A nanobody against a bacterial cupin type-2 domain-containing protein

Target sequence: MTKAIETHRFERPDDRLDMKERGGIDIVKTGQGSTGMHAVFEPGWTWEADEKPLLGHPETCPMHHTGYCLSGRLVVRMVENGEETPITKGDFFEIPPGHDAWVAGDEPVEMILFEAPGAQT

Starting nanobody sequence: EVQLVESGGGVVQPGGSLRLSCAASGFTISDYPMYWYRQAAGIERELIASIYTGGIIAYVDSVKGRFTISRDNSENTMYLQMNSLRAEDTGLYYCAKNKGRNAIPYALLKKYLYWGQGTLVTVSS

The site combined a helical patch of the target (L54, L55), strand residues (including D15, L17, K29 and E115) and loops around P58, P62 and A119. The nanobody's CDR2 lay against target prolines, while CDR3 covered the rest. Numbering is sequential along each chain and follows no antibody scheme, and residues are the binder's unless assigned to the target. All structures and effects came from computation, with nothing measured experimentally. Each mutant was made from and compared with the baseline, the best design up to that point.

Mutant 1. A58N with K111G was computed to be unfavorable. A58 had rested against target P58, and K111 had formed a salt bridge with target D15. Glycine cannot supply that charge pair, a plausible cost, but the mutant could not be placed reliably and neither change was tested alone.

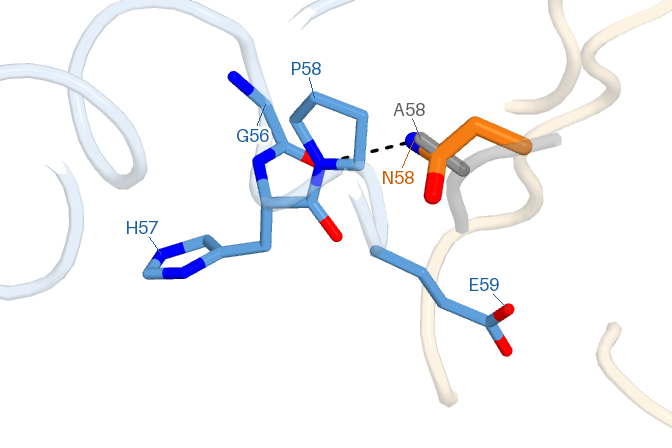
A58N near target G56, H57 and P58, with the old side chain gray, the new one orange and target residues blue. Each close-up shows one of several predicted models, with close polar atoms joined by dashes; the discussion ignores those that don't recur across predictions.

Mutant 2. With I56L and N102S, predicted binding was greatly reduced. I56 had touched target P62 and P97, while the N102 amide had hydrogen-bonded to target E115 and the backbone of target H64. Serine may be too short to bridge those partners, although the new contacts were uncertain.

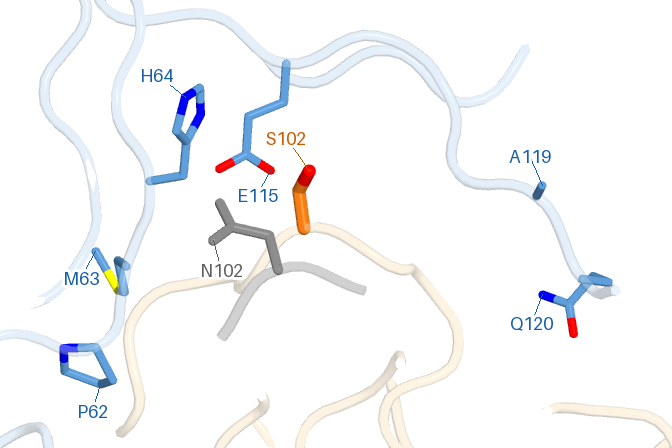
N102S beside target H64, E115, A119 and Q120.

Mutant 3. The pair N102L and A103M was computed to be strongly unfavorable. Leucine resembles asparagine in size but lacks its hydrogen-bonding amide, and methionine added bulk where A103 had fitted against target P62 and M63. Either could explain why no dependable binding arrangement emerged.

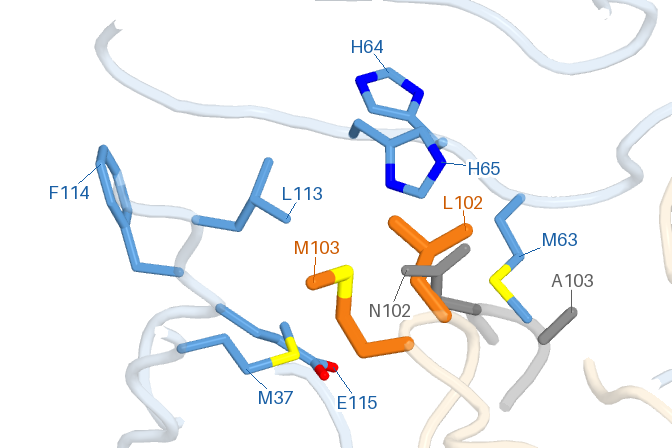
N102L and A103M among target M37, M63, H64 and E115.

Mutant 4. Y59S and R101Y left predicted binding essentially unchanged, and were not kept. Position 59 only grazed target G56 with either side chain. R101 had made a backbone hydrogen bond to target A119, whereas Y101 merely brushed target E115, A116 and G118. Neither original side chain appeared essential.

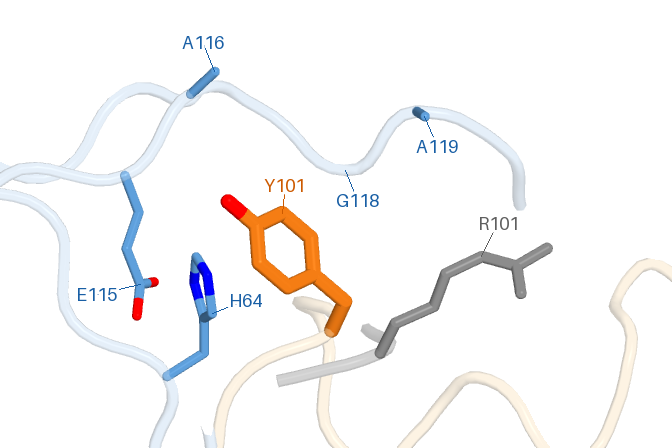
R101Y near target E115, A116, G118 and A119.

Mutant 5. Predicted binding was sharply reduced by A58L with N102D. Leucine enlarged the small side chain facing target P58. Aspartate kept the shape of N102 but lost its side-chain hydrogen-bond donor and would put a negative charge beside target E115. Repulsion was a reasonable inference, though no trustworthy pose supported it.

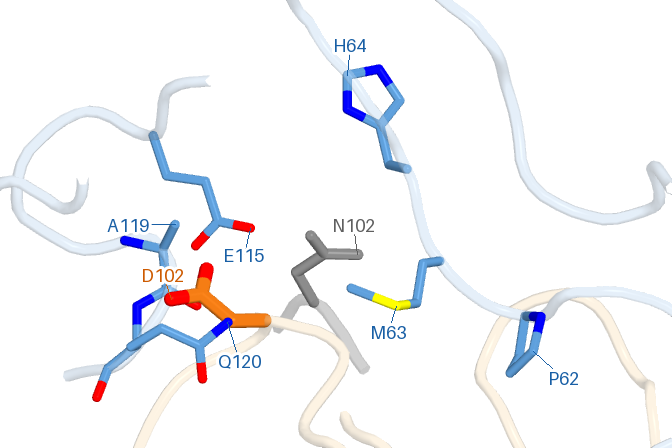
N102D laid onto the earlier design's pose, near target H64 and E115.

Mutant 6. Introducing I56K and Y112K was computed to be highly unfavorable. I56 had offered nonpolar surface to target P62 and P97, and Y112 had lain against target K29. The mutant's placement was unresolved, but lysine probably suited neither the proline rings nor a neighbor of like charge.

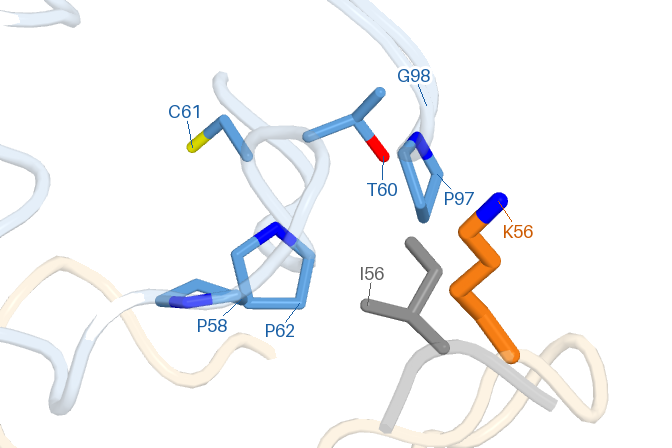
I56K near target P58, P62 and P97.

Mutant 7. A107R with L108S reduced predicted binding. A107 had scarcely reached target L54, while L108 had packed against target D15 and L17. Lost hydrophobic surface or a bulky charge near the target helix might have been responsible, but the model was too uncertain to say.

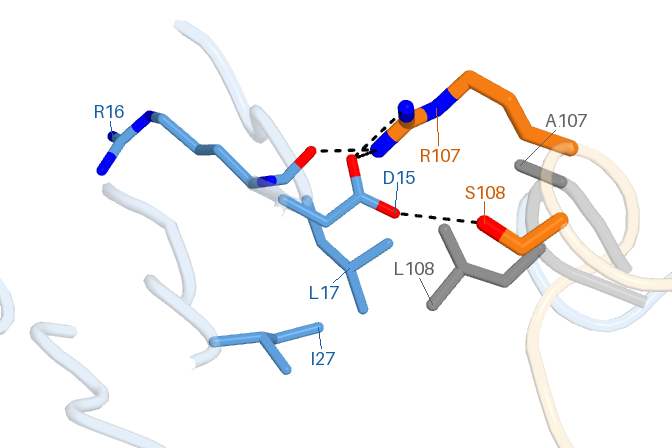
L108S and A107R with target D15, R16, L17 and I27.

Mutant 8. Together, I56L and Y106P were computed to be very unfavorable. Y106 had covered target L54 and L55 and made a backbone hydrogen bond to the former. Proline has neither an aromatic ring nor a backbone NH, and leucine altered the branching next to target P62. No reliable complex was obtained, and the starting design remained the baseline.

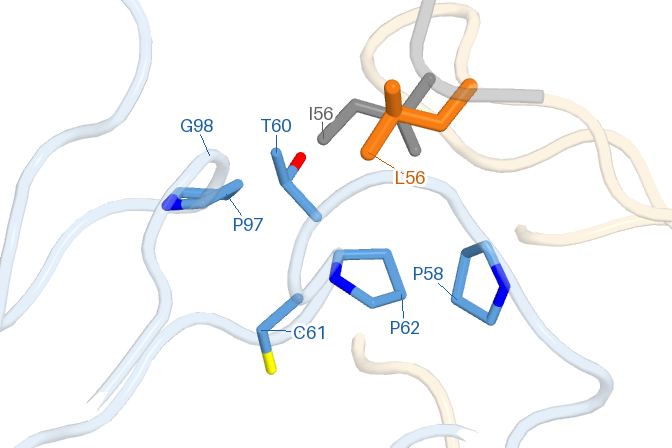
I56L beside target P62, P97 and G98.

Mutant 9. With G100M and A107P, predicted binding was greatly improved. G100 had only skimmed the target's C-terminal residues, whereas M100 packed against target K29. P107 replaced alanine's glancing contact with target L54 by packing against target L55. The pose shifted: A103 left target P62 and M63 for target T35 and E115, hydrogen-bonding to the latter through its backbone, and P105 lost target L17. Both changes restrict backbone freedom and add nonpolar surface, so either may have helped reseat CDR3. This mutant became the baseline.

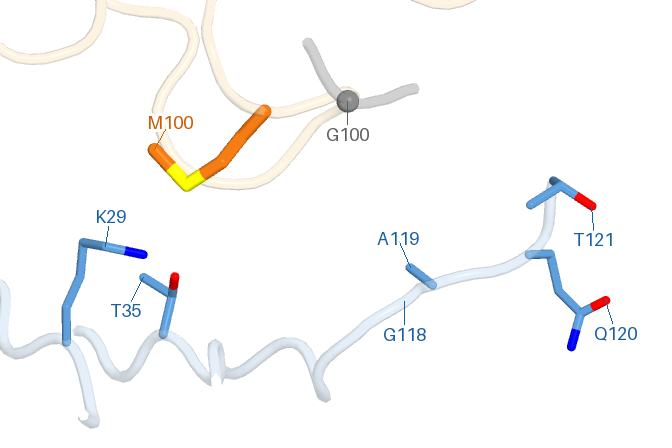
G100M with target K29, T35 and G118 to T121.

Mutant 10. Y59L plus A103L was computed to be strongly unfavorable. Y59 had made only slight contact with target G56 and H57, but A103 had sat directly against target T35 and E115. Crowding at 103 seemed the likelier cause, although the mutant's contacts could not be established.

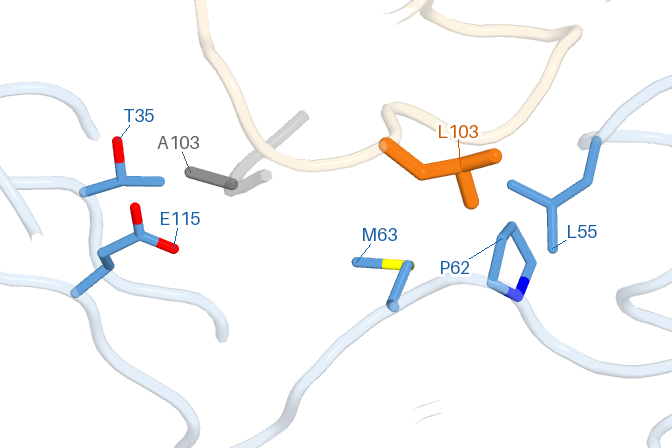
A103L laid onto the earlier design's pose, near target T35 and E115.

Mutant 11. Pairing I56T with A103L greatly reduced predicted binding. Threonine offered less nonpolar surface to target P62, and leucine again enlarged the residue facing target T35 and E115. The pose was indeterminate. Every mutant enlarging A103 had fared badly, suggesting limited room, though each carried a second change.

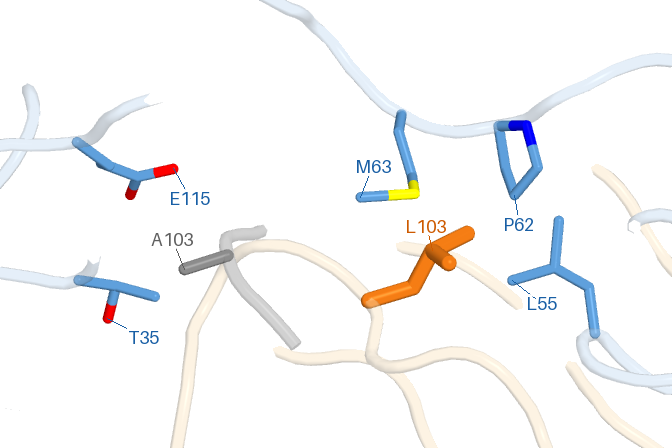
A103L overlaid on the earlier design's pose, with target T35, M63 and E115.

Mutant 12. A58N with the reversion M100G was computed to be unfavorable. Position 58 kept its contact with target P58 but traded packing against target H57 for a hydrogen bond to the backbone of target G56. G100 had no lasting partner. As the pose shifted, A103 slipped from target T35 back to target P62 and M63, and Y52 lost a hydrogen bond to the backbone of target L55. Since P107 was still present, this hinted that M100 supported the newer pose, although A58N could also have disturbed it.

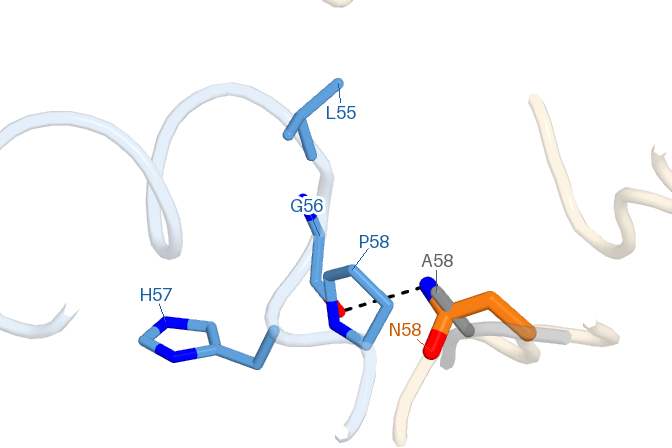
A58N beside target L55, G56, H57 and P58.

Mutant 13. After I56T and K111S, predicted binding was much reduced. T56 still met target P62, but S111 lost lysine's salt bridge to target D15 and its hydrogen bond to the backbone of target D14. Elsewhere, N102 lost its hydrogen bond to target E115, and A103 and I104 lost target T35 and K29, respectively. The long, charged lysine may therefore have helped anchor the whole loop.

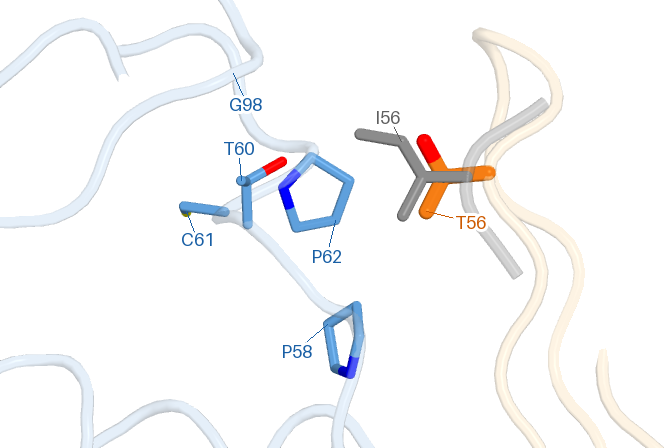
I56T near target P58, C61 and P62.

Mutant 14. The combination of Y59H and P105A was computed to be favorable. H59, like tyrosine, hardly touched target G56. P105 had packed against target M63, whereas A105 only brushed target L55 and M63. These local contacts did not explain the gain. However, Y52 gained packing against target L55 and I104 against target M37, so the changes may have let other residues settle closer. Both were carried into the baseline.

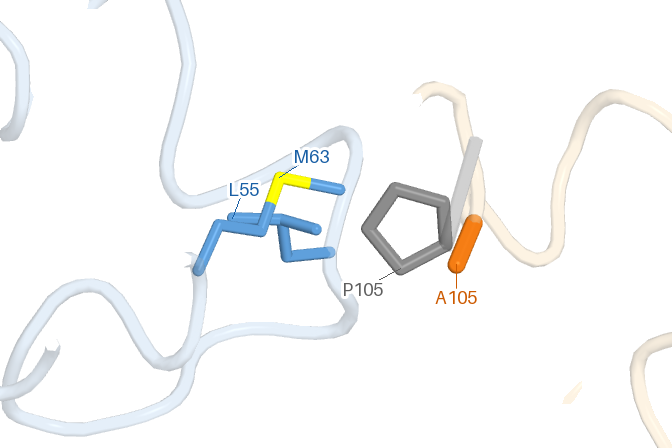
P105A beside target L55 and M63.

Mutant 15. A58S with K111G sharply reduced predicted binding. S58 hydrogen-bonded to the backbone of target G56 and kept target P58, but no longer packed against target H57. G111 lost the links to target D14 and D15. N102 now bonded to target E115 through its backbone instead of its side chain, and A103 lost target T35. The extra CDR2 hydrogen bond apparently could not offset these losses.

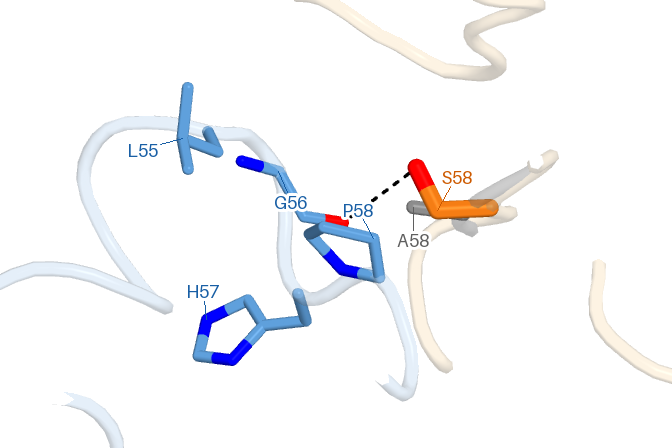
A58S near target G56, H57 and P58.

The best design overall was mutant 14, carrying Y59H, G100M, P105A and A107P. Its predicted binding was greatly improved over the start, and its interface was modelled with confidence.

Final sequence: EVQLVESGGGVVQPGGSLRLSCAASGFTISDYPMYWYRQAAGIERELIASIYTGGIIAHVDSVKGRFTISRDNSENTMYLQMNSLRAEDTGLYYCAKNKMRNAIAYPLLKKYLYWGQGTLVTVSS

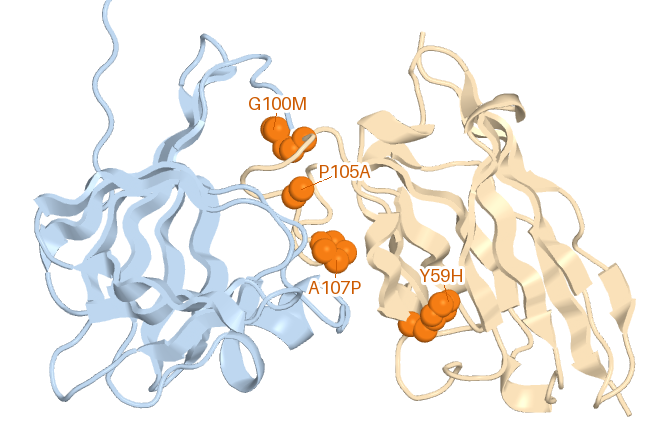
The whole final complex, with the target pale blue, the binder pale orange and side chains that differ from the start as orange spheres.

The predictions favored a largely nonpolar CDR3 secured by polar anchors. At 102, they favored an amide reaching target H64 and E115, and at 111, a lysine reaching target D14 and D15. Between them, small A103 fitted against target T35 and E115, and I104 packed against target I27, K29, T35 and M37. Y106, P107 and L108 covered the target's L54 and L55 patch, with Y106 also hydrogen-bonding to target E51. L109 met target D15 and L17, and Y112 met target D15 and K29. In CDR2, aromatic Y52, branched I56 and small A58 matched the target stretch from L55 to P62.

The computed gains came from M100 with P107 and from H59 with A105, although of these only P107 was a main contact in the final model. Because changes always came in pairs, individual preferences remained inferences. On that footing, the predictions favored keeping N102 and K111, and avoiding bulk at 103, larger or polar residues at 58, replacements for I56, and loss of the large side chains at 106, 108 and 112.